Interviewer: A tyrosine, with its aromatic ring and hydrogen-bonding hydroxyl, sits beside two leucines on a helix of our target, a zinc/iron-chelating domain-containing protein from Treponema sp. The design facing it is an 89-residue minibinder.

Target sequence: MEAADDRRPFYSDGLHFQCQRCSFCCNGFPGVVLLSEDDLKRLSEWADVTPEQFILLYCRWVEDDSGVKYLSLREKHGNECIFWSEGCGAYEARPVQCSTYPFWTAVLKDETSWKNESCHCPGINKGPLRSREEIDAQFALYKNRRPITKQD

Starting binder sequence: GSSELRHIIREAERVAESGDEEELEELIRMLLKQLGSRKVHKPMRNNVEVLMEQAEELMEDPDGEDRRRIFRRLVIILIHFLRKLLQSQ

Structure prediction before any mutation:
Amino acid sequence: MEAADDRRPFYSDGLHFQCQRCSFCCNGFPGVVLLSEDDLKRLSEWADVTPEQFILLYCRWVEDDSGVKYLSLREKHGNECIFWSEGCGAYEARPVQCSTYPFWTAVLKDETSWKNESCHCPGINKGPLRSREEIDAQFALYKNRRPITKQD
Amino acid sequence: GSSELRHIIREAERVAESGDEEELEELIRMLLKQLGSRKVHKPMRNNVEVLMEQAEELMEDPDGEDRRRIFRRLVIILIHFLRKLLQSQ
């Protein structure tokens, strides 16, 4: 009887989430913010520069273990995102990676991963119920983004 | 004044197309001085601050690219922001 429906995600009844603007993800967490072509277009228009100019000023290339280089936002001091200024200065133009948080692969892996994320993000388990359908839509946006890679 | 900045921008455009690395570096330093001496309103202020910091870093370490090419790109960006300041003054 397992064949009918045996792959329900732990979030099938939804999860509570509301961004509290705490800024931990902007300045307290070592990581990278990978940009898609759509993200680059949106951010460069927001910053009133060309995409090439945006890359020169706001971005760095990060290399994965296999040698592939990805376009990432640059940091100011240690882990501080280049757009951090008492909040995200580019909030309206946020990359898909940022706007889909916390509905990422690593966070949605299982209930334990979701609980662990609440240790760092006060918006986890707060605010309105996000339905399974809403979570799946955000997760699909996250998974289907295509980070820019460097061609040499 | 305004007329002085317009002259500086015209000269910068000329040097950007034909200047050697040394001419471009001198130009970048002059343009940064012009940009830094002016009042910049939100929302442009953050972008100007980033530009000034990145220009200094790129002049010192141009990310393994040709220095003349990087300096020309910096000049073009600096001109863009100085023109925006002229329009807002």

How do they meet?

Designer: All structures and outcomes here are computed predictions, unconfirmed by experiment. The tyrosine is the target's Y58, and the leucines are L56 and L57. The binder's third helix lays N47, V50, L51, Q54 and L58 along that patch. Its fourth helix adds I77 and F81, flanked by R73 and K84, which form salt bridges with target E52 and D48.

Interviewer: Does I77M, in the binder's fourth helix, reduce affinity for the target?

Designer: No, predicted affinity seems steady. Methionine keeps isoleucine's contacts with target Q53 and L57 and adds L56. The pose shifts, bringing binder P43 against target W46 and A47 but breaking the hydrogen bond from binder H80 to the target's D48 backbone. Gains and losses may cancel, and the starting design remains the current lead.

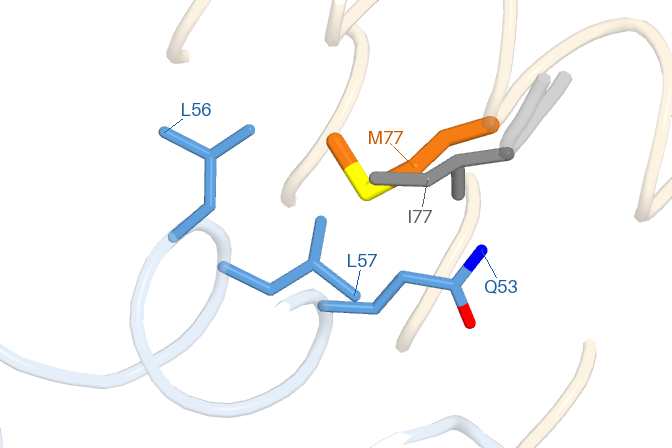
I77M beside target Q53, L56 and L57, with the old side chain gray, the new one orange and target residues blue. Dashes in these pictures mark polar contacts in a single prediction; the description keeps to bonds found in a majority of the models.

Interviewer: Is the L58A variant, in the third helix, expected to keep, gain or lose binding?

Designer: It is likely to lose binding. Binder L58 rests against target L56, and with alanine there is no reliable placement of the binder. The shorter side chain presumably gives up a hydrophobic contact that this arrangement uses.

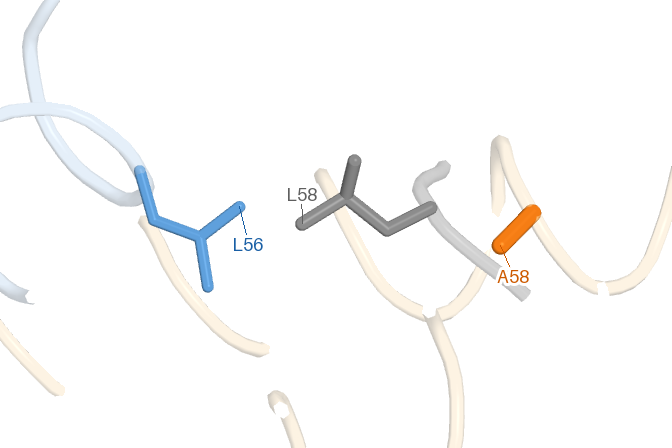
L58A shown with target L56.

Interviewer: What is the net effect of I77Y?

Designer: A large net loss in predicted binding. Isoleucine fits against target Q53 and L57, while the tyrosine variant finds no convincing binding position. Since flexible methionine is tolerated, I infer that a rigid ring is too bulky here.

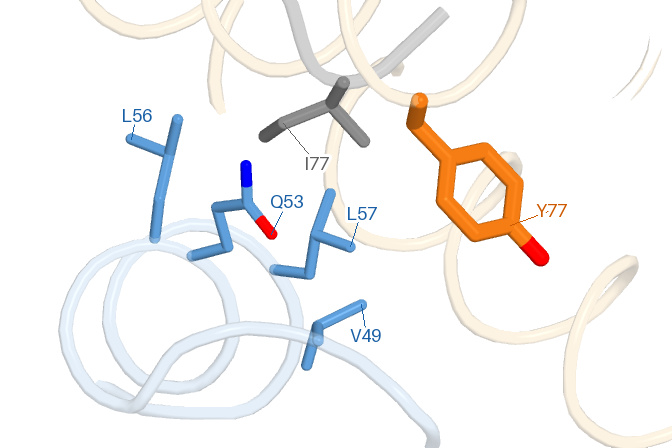
I77Y laid onto the earlier design's pose, near target V49, Q53, L56 and L57.

Interviewer: Does I76S+H80R, both in the fourth helix, leave the target bound more firmly?

Designer: No, far less firmly in the prediction. Binder I76 only grazes target Q53, while H80 hydrogen-bonds to the D48 backbone. The variant's placement is too uncertain to show new contacts, and neither mutation can be blamed alone.

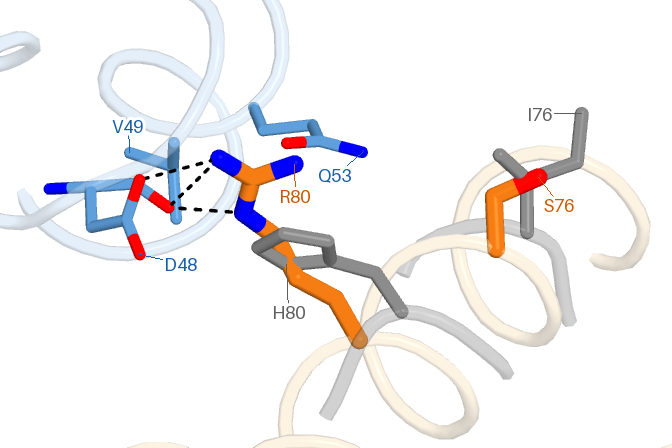
I76S+H80R with target D48, V49 and Q53.

Interviewer: Does I77A reduce the binder's affinity?

Designer: No, modelled affinity seems to increase, and this becomes the current lead. Alanine leaves target L57 and hardly reaches Q53, but the binder resettles. Its Q54 gains a hydrogen bond and its E57 a salt bridge, both with target R74, and its L74 meets target L56. In exchange, binder V50 leaves target I82, L58 leaves L56, and H80 loses its bond to D48. The small side chain apparently helps by letting other residues seat better.

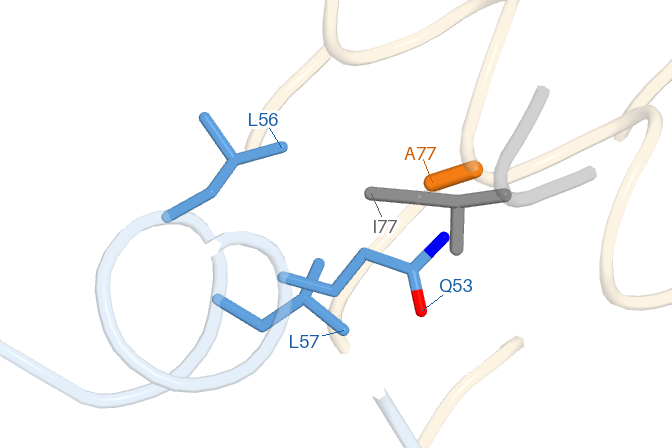
I77A facing target Q53, L56 and L57.

Interviewer: With A77 carried forward, should H80Y keep, gain or lose binding?

Designer: It is predicted to lose a great deal. Binder H80 now lies against target Q53, and tyrosine leaves the complex without a dependable arrangement. The larger ring may crowd this stretch of the target.

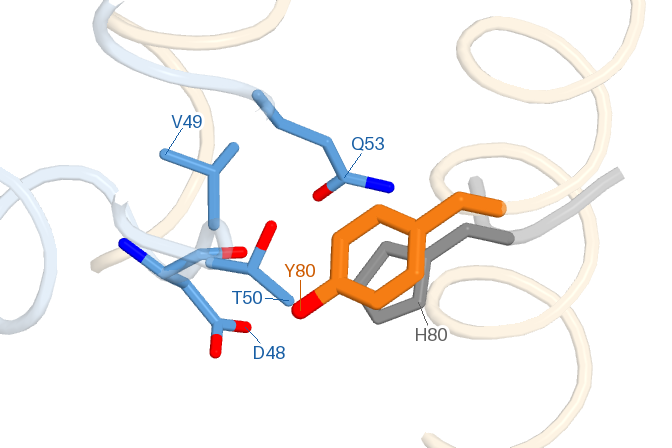
H80Y overlaid on the earlier design's pose, with target D48, V49, T50 and Q53.

Interviewer: What is the net effect of F81L, one position along?

Designer: A large net loss in computed binding. The binder's phenylalanine spans target V49 and L57, and the leucine variant cannot be placed with confidence. Leucine is also hydrophobic, so the ring's reach and flat shape probably matter.

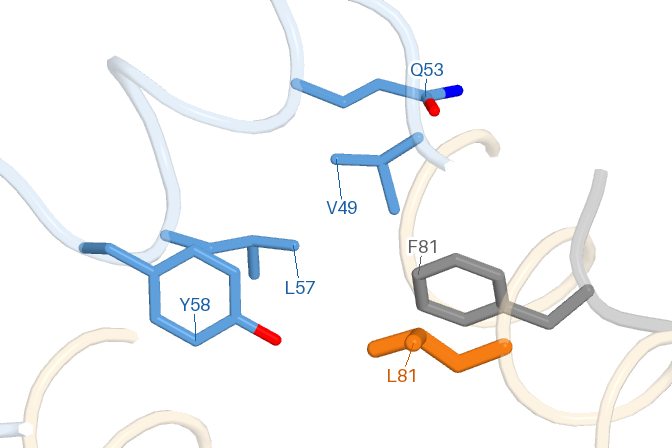
F81L among target V49, Q53, L57 and Y58.

Interviewer: Does N46E, in the third helix, hold the target more firmly than the current lead does?

Designer: No, much less firmly, as modelled, with no trustworthy pose. Binder N46 merely brushes target Y58, so its contacts do not explain the drop. An unwelcome negative charge is one possibility.

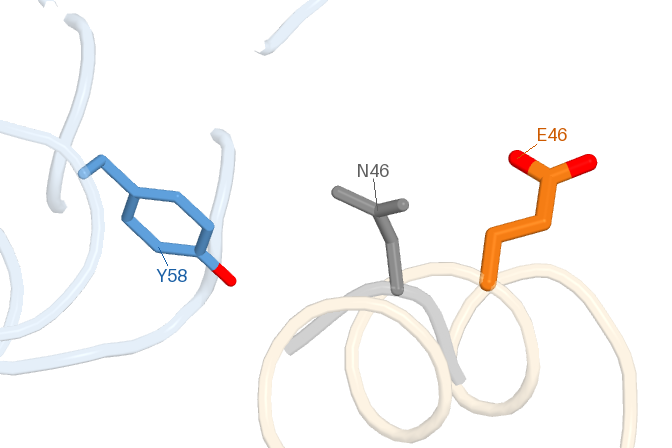
N46E next to target Y58.

Interviewer: Does L51M+A77V, one mutation on each contacting helix, reduce affinity?

Designer: Yes, predicted affinity seems to decrease. Methionine keeps leucine's contact with target L57, and valine presses on Q53 more than alanine does. The pose shifts, restoring the starting contacts of binder L58 and H80, but binder N47 loses its hydrogen bonds to the target's A47 backbone and Y58. That may be the cost, though either mutation could cause it.

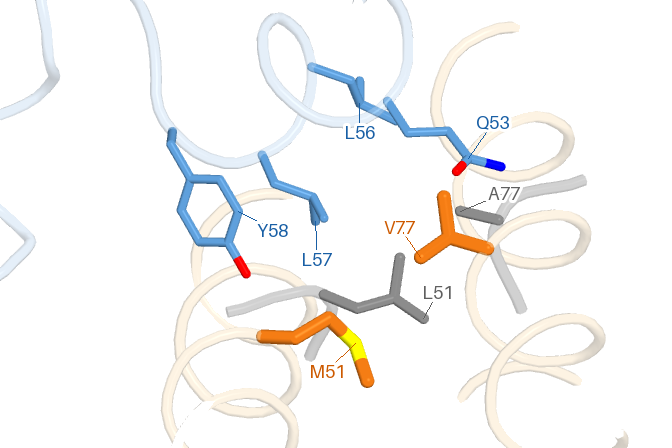
L51M+A77V with target Q53, L56, L57 and Y58.

Interviewer: Is P43L+N46L, both in the third helix, expected to keep, gain or lose binding?

Designer: It is likely to keep it. Proline touches target A47, and L43 reaches W46 as well. Binder L46 settles against target Y58 and F83, where asparagine only skims Y58. The added hydrophobic contact brings no clear predicted benefit, so the current lead stays.

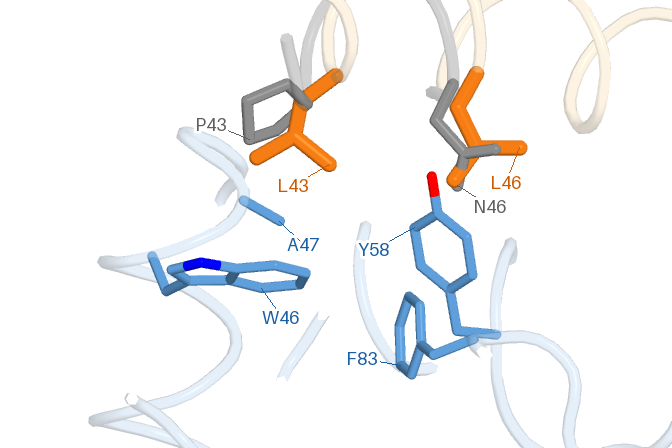
P43L+N46L with target W46, A47, Y58 and F83.

Interviewer: What is the net effect of N47Q+K84R?

Designer: A large net loss in expected binding. Binder N47 hydrogen-bonds to the target's A47 backbone and Y58, and K84 pairs with target D48. Both mutations preserve the general chemistry, yet no credible pose emerges. Longer side chains may spoil the polar geometry at either position or both.

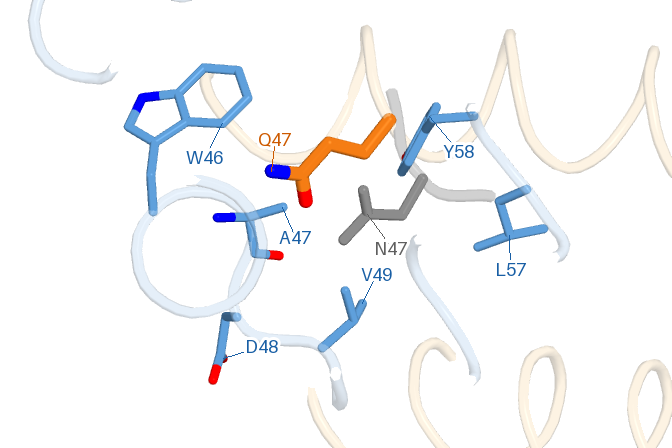
N47Q amid target W46, A47, D48, V49, L57 and Y58.

Interviewer: Does P43R+N46M leave the target bound more firmly?

Designer: Yes, more firmly by prediction, and both mutations join the current lead. R43 keeps proline's contact with target A47, lies against target W46 and hydrogen-bonds to its backbone. Binder M46 exchanges a faint touch on Y58 for contact with that same tryptophan. Long, flexible side chains plausibly suit its broad ring, but the credit belongs to the pair.

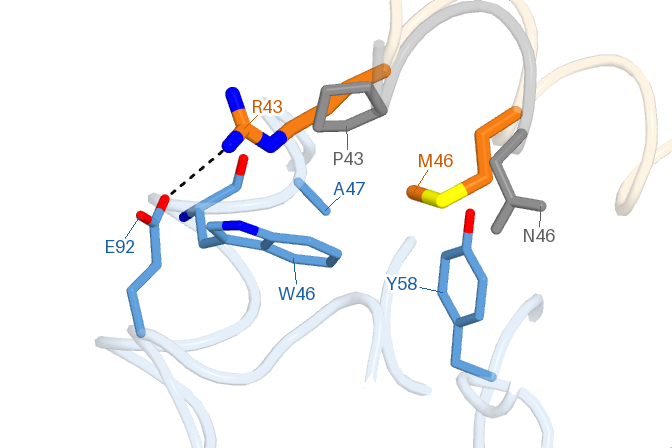
P43R+N46M near target W46, A47, Y58 and E92.

Interviewer: Does M46L+R73I reduce affinity?

Designer: Yes, computed affinity seems to decrease. Binder residue 46 moves from target W46 to F83 and G89. In the fourth helix, I73 keeps target L56 and adds Q53, but cannot form arginine's salt bridge with E52. The pose shifts, and although binder N47 gains contact with target W46 and A47, R43 lets go of both. Either mutation could be responsible.

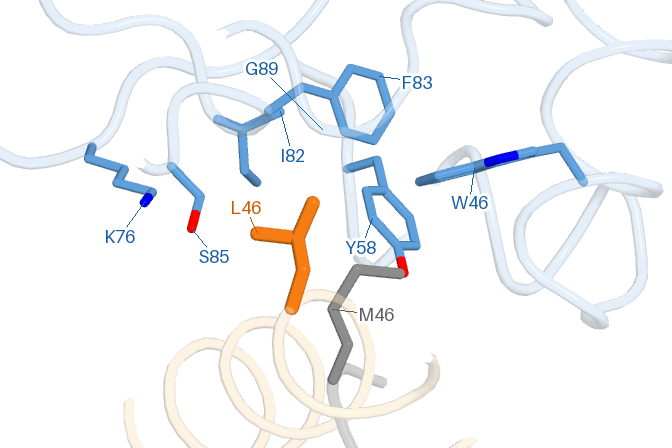
M46L with target residues including W46, Y58, F83 and G89.

Interviewer: Should Q54R+E65K keep, gain or lose binding?

Designer: It is predicted to gain binding, and becomes the current lead. In the third helix, Q54 touches target L57 and hydrogen-bonds to R74. Arginine lies against both and bonds to the L57 backbone instead, which may outweigh having two positive charges close together. Binder residue 65, in a loop, makes no lasting target contact before or after. The contacts point to R54, but no variant isolates it.

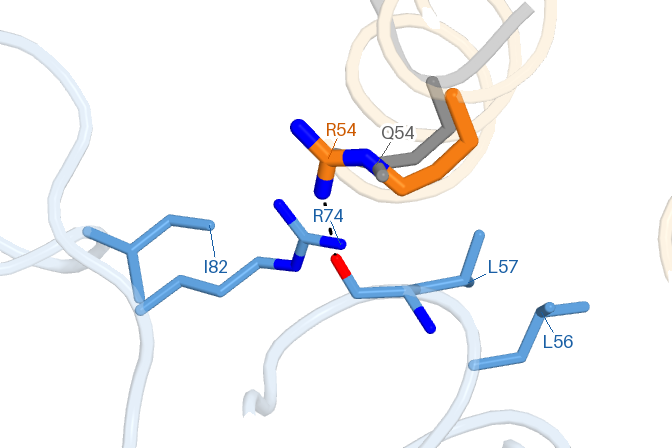
Q54R beside target L56, L57, R74 and I82.

Interviewer: What is the net effect of N47G+F81K?

Designer: A large net loss in modelled binding. Glycine forfeits asparagine's hydrogen bonds to target A47 and Y58. Lysine only grazes target A47 and V49, where phenylalanine covers V49 and L57. Losing a polar anchor and putting a charge by a hydrophobic patch could both contribute.

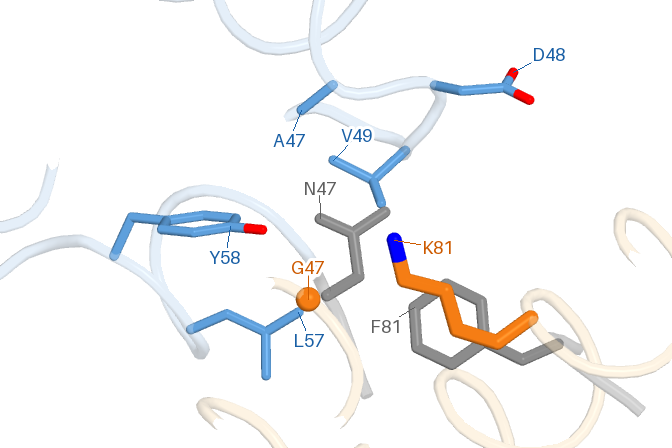
N47G+F81K with target A47, D48, V49, L57 and Y58.

Interviewer: Does M46K+Q87E hold the target more firmly than the current lead does?

Designer: No, about as firmly in the prediction, so it is not carried forward. Lysine gives up methionine's contacts, now with target W46 and F83, and just brushes Y58, while binder R43 loses its hydrogen bond. Residue 87, in the fourth helix, has no stable target contact in either form. The contacts do not explain why so little changes.

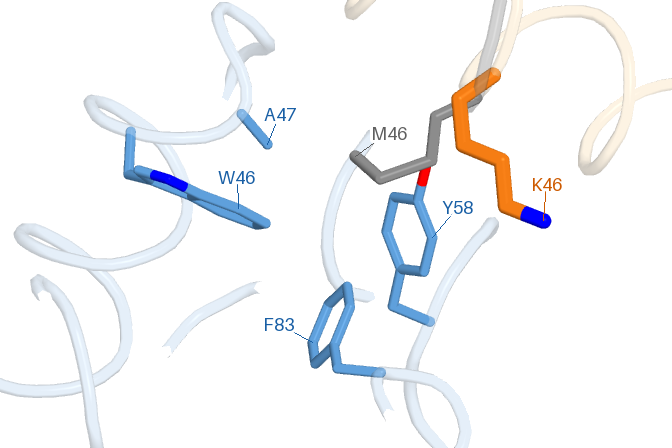
M46K near target W46, A47, Y58 and F83.

Interviewer: Does R54Q+F81A reduce affinity?

Designer: Yes, predicted affinity seems to decrease sharply. Glutamine trades the bond to the target's L57 backbone for one to R74, alanine loses target V49 and L57, and binder K84 loses a hydrogen bond to the D48 backbone. Given F81L, I suspect the missing ring, although the two effects are not separated here.

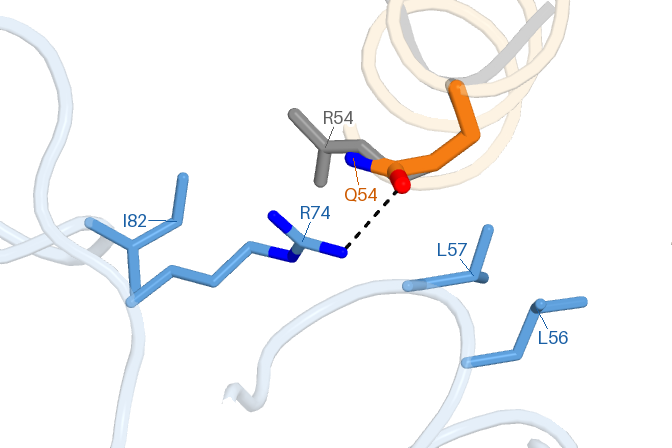
R54Q beside target L56, L57, R74 and I82.

Interviewer: Which design is best overall?

Designer: The one carrying P43R+N46M+Q54R+E65K+I77A. It is predicted to bind far better than the start, with a confidently modelled interface.

Final sequence: GSSELRHIIREAERVAESGDEEELEELIRMLLKQLGSRKVHKRMRMNVEVLMERAEELMEDPDGKDRRRIFRRLVIALIHFLRKLLQSQ

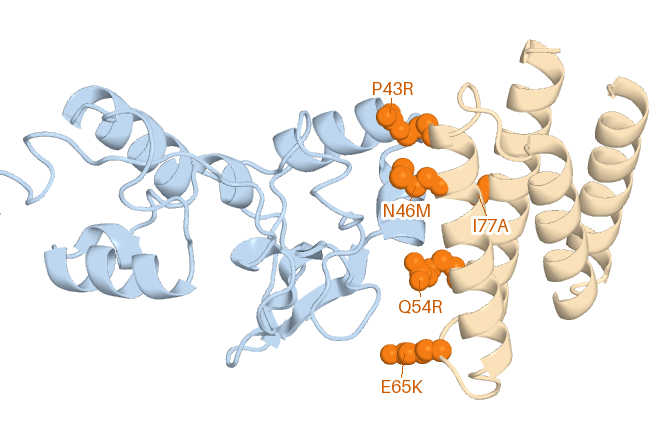
The whole final complex, with the target pale blue, the binder pale orange and side chains that differ from the start as orange spheres.

Interviewer: What does this target want from a binder?

Designer: The predictions favor a hydrophobic center, with binder V50, L51 and F81 around target L57, and binder L74 and the stalk of R73 against target L56. Position 81 prefers phenylalanine, since every variant replacing it fares far worse. Alanine does best at 77, apparently by making room.

Around that center, they favor polar side chains that reach the target's backbone: R43 to W46, N47 to A47, R54 to L57 and K84 to D48. Binder N47 also bonds to target Y58, while binder K84 and E57 pair with the charges of target D48 and R74. Evidence for these positions comes from contacts and paired mutations, so their individual worth is less certain.

The predictions argue against tyrosine at binder positions 77 and 80, and against glutamate at 46, where methionine serves and lysine appears tolerated. They also favor leaving N47 and K84 as they are, since even conservative replacement of the two together is costly.